Q: A tryptophan sits among other aromatic residues in a helical part of this site. What protein does it belong to, and what is set against it?

A: The target is a spore germination cell wall hydrolase CwlJ-like protein from Parvularcula, possibly just one domain, and the binder is a nanobody. All structures and outcomes here come from computation, not measurement.

Q: I number both chains sequentially, without an antibody numbering scheme.

Target: MRRAAILSLFLLLACSPDPEPAPAPSPVPQTERADAALPTEELVCLATAAYFEARGEGEEGMAAVAHVVMNRAESEAYPDTPCAVVTQRRGRSCQFSWYCDGKPDQPKNLARYAEALTVARAVMNGEAPDPTDGATMFHASRSTPYWAQHASMTAEIGSHRFYRLD

Starting nanobody: QVQLQESGGGLVQAGGSLRLSCAASGRTFSDDAVGWFRQAPGTEREFVAAIFAVNGTTYYADSVKGRFTISIDKAKNTVYLQMNSLKPEDTAVYYCAADEVGLSSDSREYWGQGTQVTVSS

The two are predicted to dock like this:
Amino acid sequence: MRRAAILSLFLLLACSPDPEPAPAPSPVPQTERADAALPTEELVCLATAAYFEARGEGEEGMAAVAHVVMNRAESEAYPDTPCAVVTQRRGRSCQFSWYCDGKPDQPKNLARYAEALTVARAVMNGEAPDPTDGATMFHASRSTPYWAQHASMTAEIGSHRFYRLD
Amino acid sequence: QVQLQESGGGLVQAGGSLRLSCAASGRTFSDDAVGWFRQAPGTEREFVAAIFAVNGTTYYADSVKGRFTISIDKAKNTVYLQMNSLKPEDTAVYYCAADEVGLSSDSREYWGQGTQVTVSS
Repeated sequence: MRRAAILSLFLLLACSPDPEPAPAPSPVPQTERADAALPTEELVCLATAAYFEARGEGEEGMAAVAHVVMNRAESEAYPDTPCAVVTQRRGRSCQFSWYCDGKPDQPKNLARYAEALTVARAVMNGEAPDPTDGATMFHASRSTPYWAQHASMTAEIGSHRFYRLD
Repeated sequence: QVQLQESGGGLVQAGGSLRLSCAASGRTFSDDAVGWFRQAPGTEREFVAAIFAVNGTTYYADSVKGRFTISIDKAKNTVYLQMNSLKPEDTAVYYCAADEVGLSSDSREYWGQGTQVTVSS
């Protein structure tokens, strides 16, 4: 009975984040299929950013953050992988403040993290539309950073405003 | 501790030129929006020019377009304001400001102490 409870927890996690385990009868474009059994390092970086920035903002909020990371990774002006974008520093500070705050970067809310993994996988595979219309920057809606007046606001999703440079 | 240090201000005759510098310590400008602002006595601080460090995109107030040029030297972690065809109306204290442009719910802005520019007629 005690081992069955542990197995039930593992079964729940295995059922939530993975894509279809069964073989497909007809091919779909398989341009960037991840290993179904294990998340990649890049997927983990993307999901962690979505979790820490947008947990509690639903799937759209997490997708928005994940898309901004991917949009940066695809731009020549930024580091070219999700992990490099997420871990990017600016001297002694970081692009994502949670990455450099000296605290453990392990998500504590496993249900929210599983949601973030599911969303990040869909974004990374090109299966989720970009609700930010190509944004590469965001700030909290409660703040009024000077730079925002010089960028194109493309969306307001959850507690964030999203921007693109023209 | 982040610090911005302006330099290059001074007295110049109308029609002359000055180059202001803004050097940063404690952070790099790599993804910042860096701007110049100015304030004359009895007025509110006004926007002059800005540059997005990530791609070099620039913006100017209408009153300075064609006369002022903002630029960045990332290797020196320094932003410049080249001011040409100066007018008495350009007389002000010029402030450098850096604003975080990024992927964080938190954003910070940093200001220099200002440098005086005086344009005599």

What verdict would you give G102L, in CDR3?

A: Favourable; predicted binding goes up. Gly102 makes a backbone hydrogen bond with the target's Phe138, whereas leucine packs against the target's loop residues Ser93 and Gln95. The binder's Asp31 also trades a hydrogen bond to Gln95 for a salt bridge with the target's Arg90. Added packing and this resettling plausibly both help. G102L is kept.

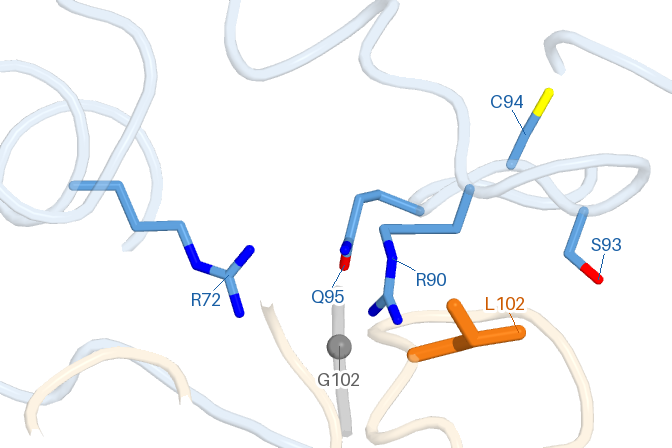
G102L near the target's Arg90, Ser93 and Gln95, with the old side chain gray, the new orange and target residues blue. Dashes in these pictures mark polar contacts in a single prediction; the text counts only contacts that most of the models share.

Q: Determine whether binding rises after S30I, in CDR1.

A: No, it is predicted to stay flat. Serine only grazes the target's Arg90 and isoleucine rests against it, but the extra contact brings no evident benefit. Ser30 stays.

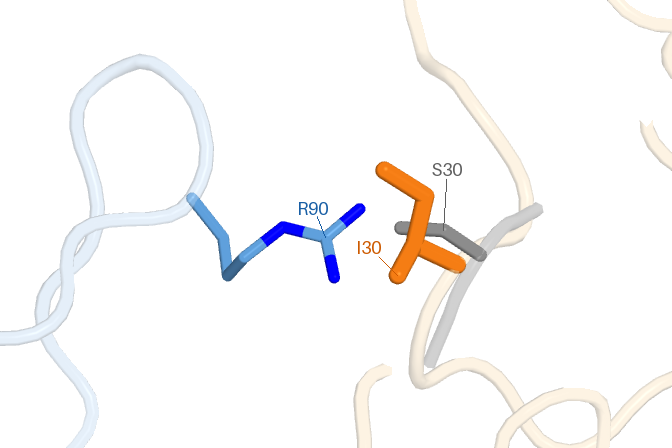
S30I beside the target's Arg90.

Q: Does V54G, in CDR2, make the association less stable?

A: Yes, far less stable in the model, which finds no reliable bound arrangement. Val54 lies against the target's Ala77 and Tyr78. Glycine probably forfeits that hydrophobic contact and loosens the loop, so valine remains.

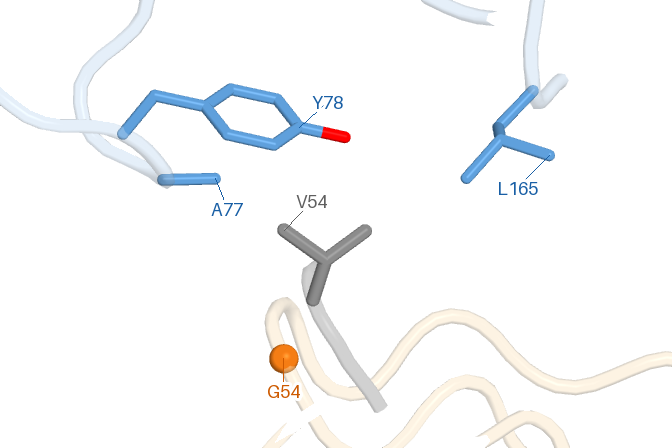
V54G with the target's Ala77, Tyr78 and Leu165.

Q: True or false: T28I, in CDR1, strengthens binding.

A: False; predicted binding is essentially unchanged. Thr28 hydrogen-bonds through its backbone to the target's Arg90, while isoleucine makes no lasting contact. The binder's Asp32 also loses its salt bridge to Arg90, but its Arg27 no longer crowds that like charge, which may compensate. Thr28 stays.

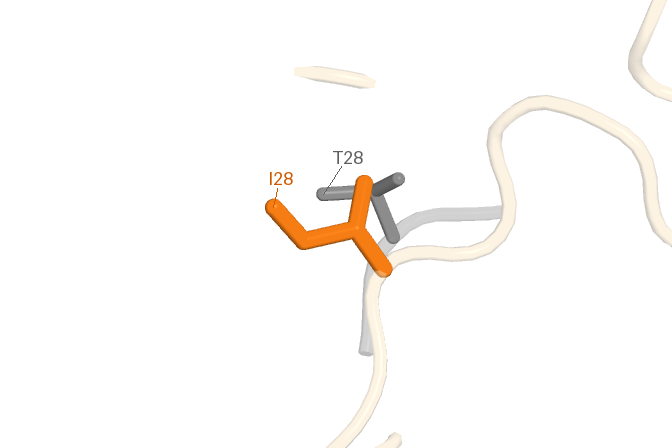
T28I, with no target residue near enough to draw.

Q: Is the candidate with N55D and Y59F, both in CDR2, predicted to bind more strongly?

A: No, it appears comparable. Asp55 largely gives up asparagine's packing on the target's Leu165, which the binder's Thr57 takes over. Phe59 still lies against the target's His150 but lacks the hydroxyl that bonded to its backbone. Neither substitution is kept.

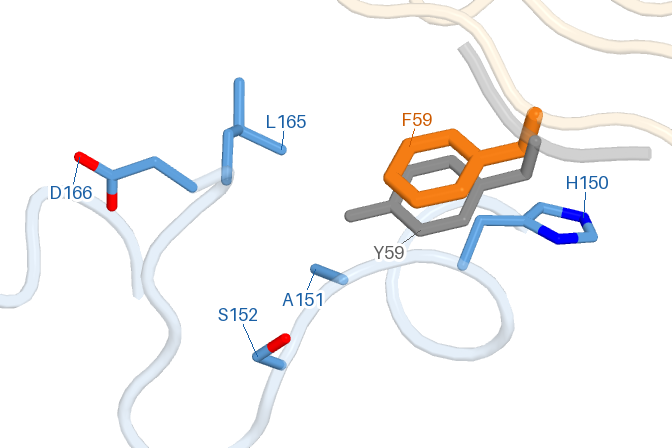
Y59F near the target's His150, Ala151 and Leu165.

Q: Which direction does binding move with T57F in CDR2 and L102Q in CDR3?

A: Sharply downward in the prediction, with no dependable placement of the binder. Thr57 only brushes the target's Leu165 and Asp166, while Leu102 packs on its Ser93 and Gln95. A bulky ring at 57 or a polar amide at 102 could be responsible. Both are dropped.

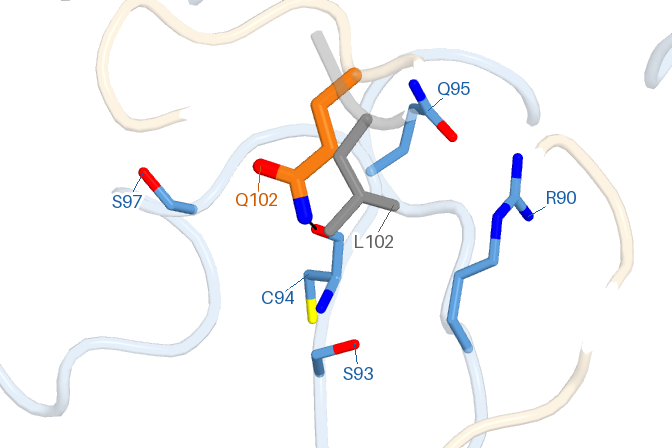
L102Q near the target's Arg90, Ser93 and Gln95.

Q: What verdict would you give V101F with L103W, in CDR3?

A: Very unfavourable; predicted binding drops steeply, and no convincing complex emerges. Val101 sits against the target's Met137 and Trp147, and Leu103 among its Arg72, Phe96, Met137 and Phe138. The larger rings may overfill these spaces, though their effects cannot be separated. Neither is kept.

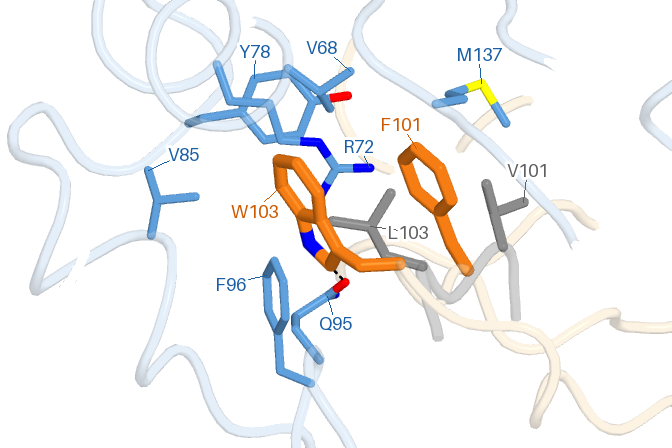
V101F and L103W amid the target's Arg72, Phe96 and Met137.

Q: Determine whether binding rises after S104N with S105Q, further along CDR3.

A: No, it stays level in the model. Ser104 hydrogen-bonds to the target's Glu53, Gln95 and Ser97; asparagine keeps Glu53 but turns to Phe138, Ala140 and His160. Gln105, like serine, bonds to the target's backbone around Cys94. One polar network seems to replace an equivalent one, and the serines remain.

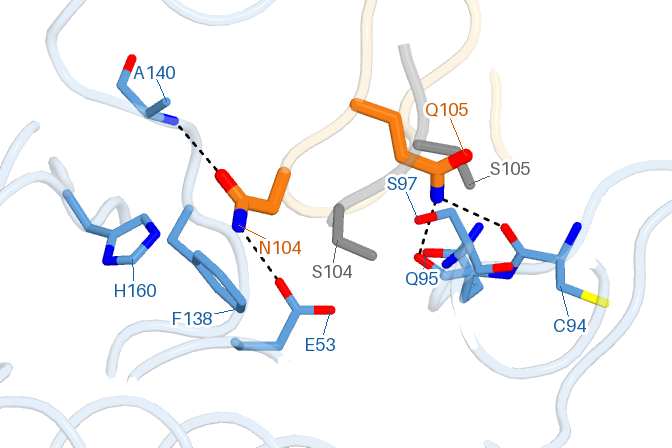
S104N and S105Q with the target's Glu53, Cys94, Ser97 and Phe138.

Q: Does D99Q, in CDR3, make the association less stable?

A: No, the modelled association becomes more stable. Asp99 packs on the target's Tyr146 and Trp147 and bonds to the Tyr146 backbone. Glutamine also reaches Pro145 and bonds to the Trp147 backbone. A longer, neutral side chain probably suits this uncharged patch better. D99Q joins the best design so far.

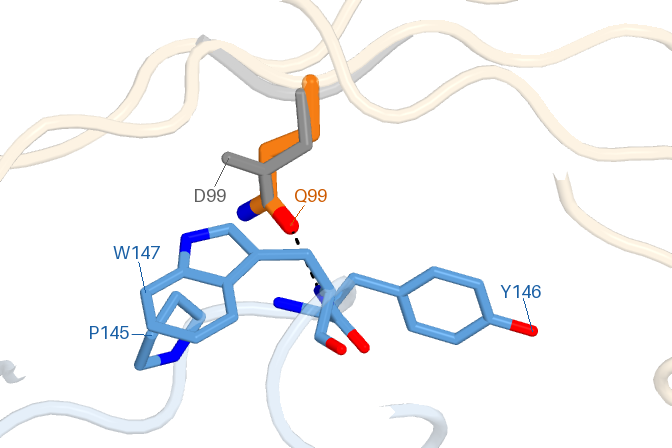
D99Q beside the target's Pro145, Tyr146 and Trp147.

Q: True or false: V101M with S105G, in CDR3, strengthens binding.

A: True, predicted binding improves. Met101 keeps valine's contacts with the target's Met137 and Trp147, extends to Leu165 and adds a backbone hydrogen bond to Gln95. Gly105 gives up serine's bonds to the target's Cys94 and Ser97. Methionine's flexible reach may help, but the gain belongs to the pair, and both carry forward.

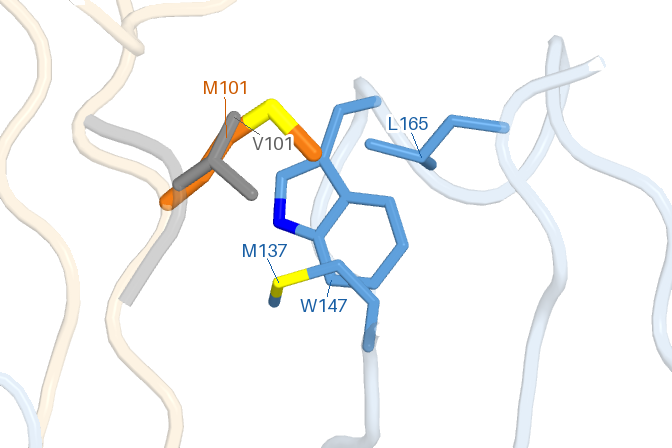
V101M with the target's Met137, Trp147 and Leu165.

Q: Is the L103T candidate predicted to bind more strongly?

A: No, it appears to bind much more weakly. Threonine still touches the target's Phe96 and Phe138 and hydrogen-bonds to Arg72 and Gln95, but loses leucine's packing on Arg72, Gln95 and Met137. Polar bonds seem a poor exchange for filling this largely hydrophobic pocket. Leucine stays.

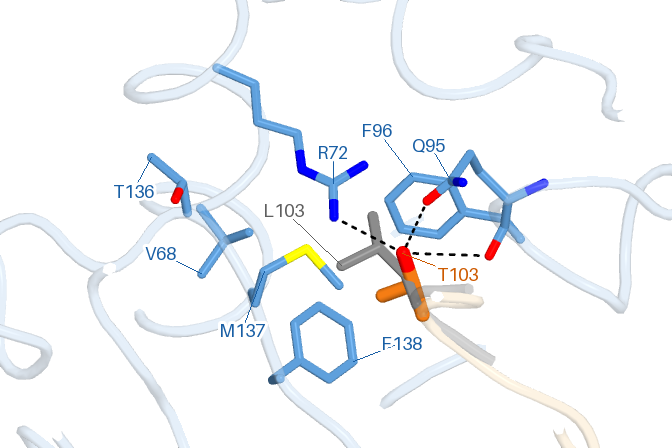
L103T among the target's Arg72, Phe96, Met137 and Phe138.

Q: Which direction does binding move with F52I, in CDR2?

A: Nowhere; the prediction is flat. Phe52 packs against the target's Trp147, His150 and Leu165, whereas isoleucine scarcely reaches that surface. The contacts do not explain why this costs so little. Phe52 is retained.

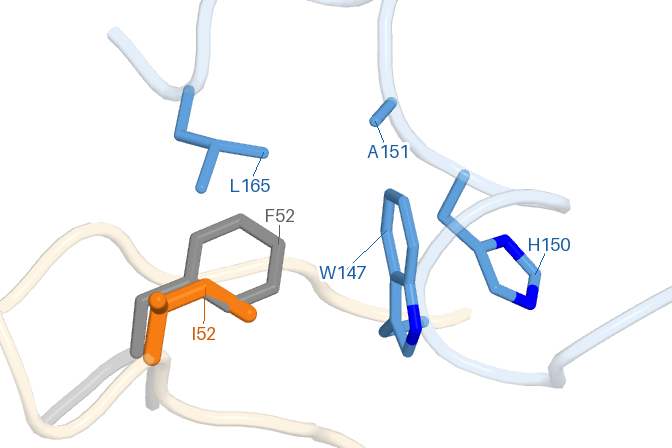
F52I near the target's Trp147, His150 and Leu165.

Q: What verdict would you give D31N in CDR1 with G105E in CDR3?

A: Unfavourable; predicted binding goes down. Asn31 loses aspartate's salt bridge to the target's Arg90 and its bond to Gln95, holding only a backbone bond to Arg90. Glu105 finds no steady partner, where glycine skims the target's Ser97. Either the lost charge or the unpaired new one could matter, and both substitutions are dropped.

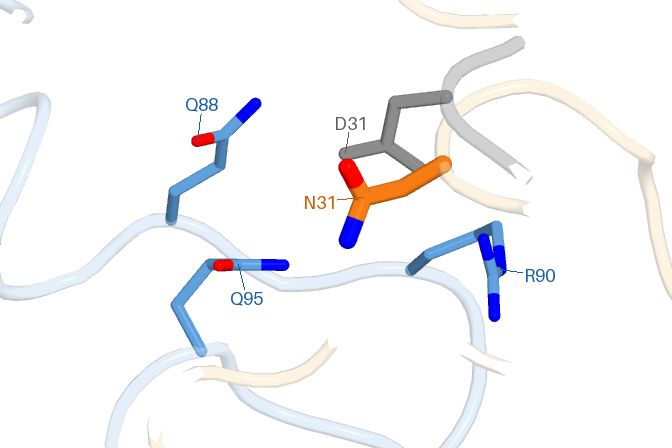
D31N with the target's Gln88, Arg90 and Gln95.

Q: Determine whether binding rises after A33Y, in CDR1.

A: Yes, it is predicted to rise. Alanine touches only the target's Trp147. Tyrosine packs on Tyr146, Trp147 and His150 and hydrogen-bonds to the histidine, while the binder's Phe52 cedes its Trp147 contact. A ring with a polar tip seems well matched to this aromatic cluster. A33Y is kept.

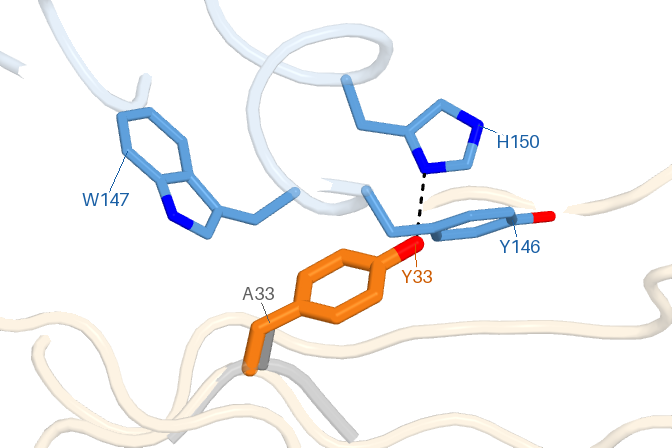
A33Y beside the target's Tyr146, Trp147 and His150.

Q: Does L103F make the association less stable?

A: Yes, much less stable by prediction. Phenylalanine keeps leucine's backbone bonds to the target's Gln95 and newly reaches Glu53, Val65, Val68 and Val69, but loses Met137. The binder's Arg27 also leaves the target's Arg90. The wider contact may reflect crowding, suggesting that the pocket selects for shape as well as hydrophobicity. Leucine remains.

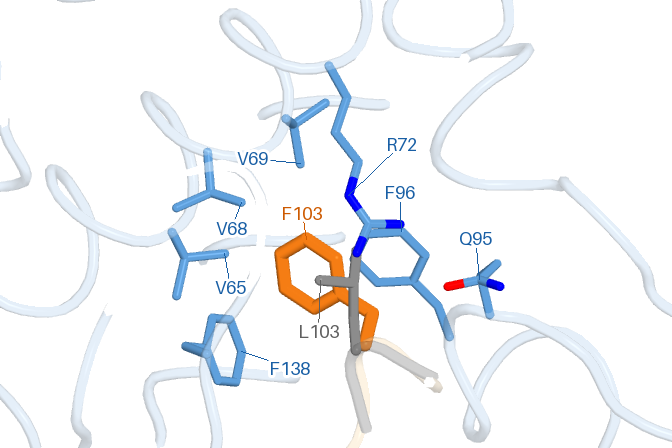
L103F among the target's Val65, Val68, Arg72 and Phe96.

Q: True or false: D31P strengthens binding.

A: False; predicted binding gets far weaker. Proline retains only a backbone bond to the target's Arg90, losing aspartate's salt bridge and its bond to Gln95. The binder's Arg27 shifts from Arg90 toward the target's similarly charged Arg92. The missing acid probably hurts, as it may with asparagine, and proline could also distort CDR1. Asp31 stays.

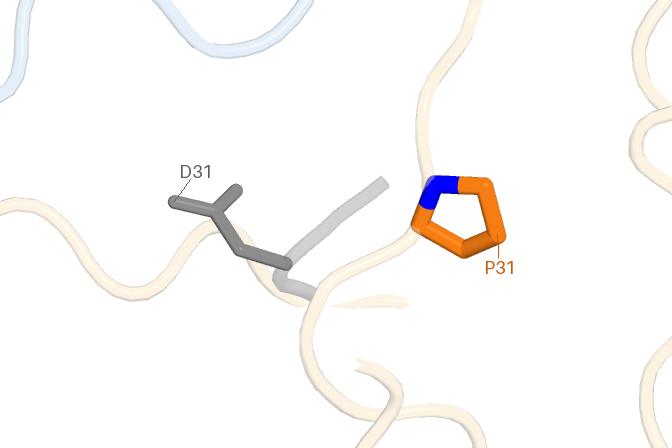
D31P with the old binder overlaid on the new pose and no target residue near enough to draw.

Q: Which design comes out best overall?

A: The one carrying A33Y, D99Q, V101M, G102L and S105G. It is predicted to bind far better than the starting nanobody, with a confidently modelled interface.

Final nanobody: QVQLQESGGGLVQAGGSLRLSCAASGRTFSDDYVGWFRQAPGTEREFVAAIFAVNGTTYYADSVKGRFTISIDKAKNTVYLQMNSLKPEDTAVYYCAAQEMLLSGDSREYWGQGTQVTVSS

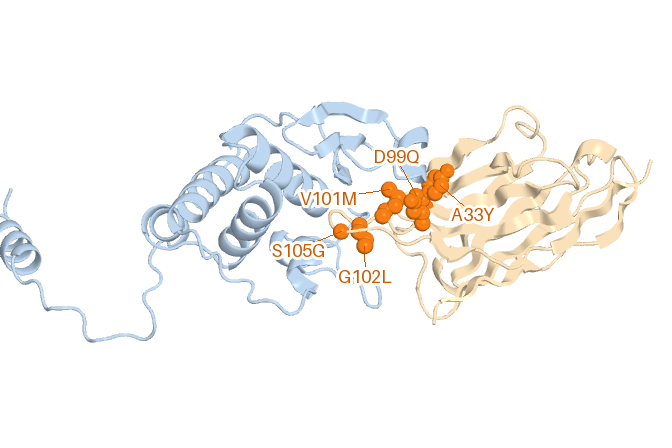
The whole final complex, with the target pale blue, the binder pale orange and side chains that differ from the start as orange spheres.

Q: What does this target want from a binder?

A: The predictions favour leucine at binder position 103, in the pocket formed by the target's Arg72, Phe96, Met137 and Phe138, and another leucine at 102 against the neighbouring loop. Around the target's Trp147, they favour tyrosine at 33, neutral glutamine at 99, and methionine at 101 when paired with glycine at 105. They also favour keeping Val54 against the target's Ala77 and Tyr78, and Asp31 opposite its Arg90.

The changes to avoid are a small polar or bulky aromatic residue at 103, glycine at 54 and proline at 31. The substitutions tried at 28, 30 and 52, and the pairs at 55/59 and 104/105, make little predicted difference, so gaining or losing a contact is not in itself a reliable guide.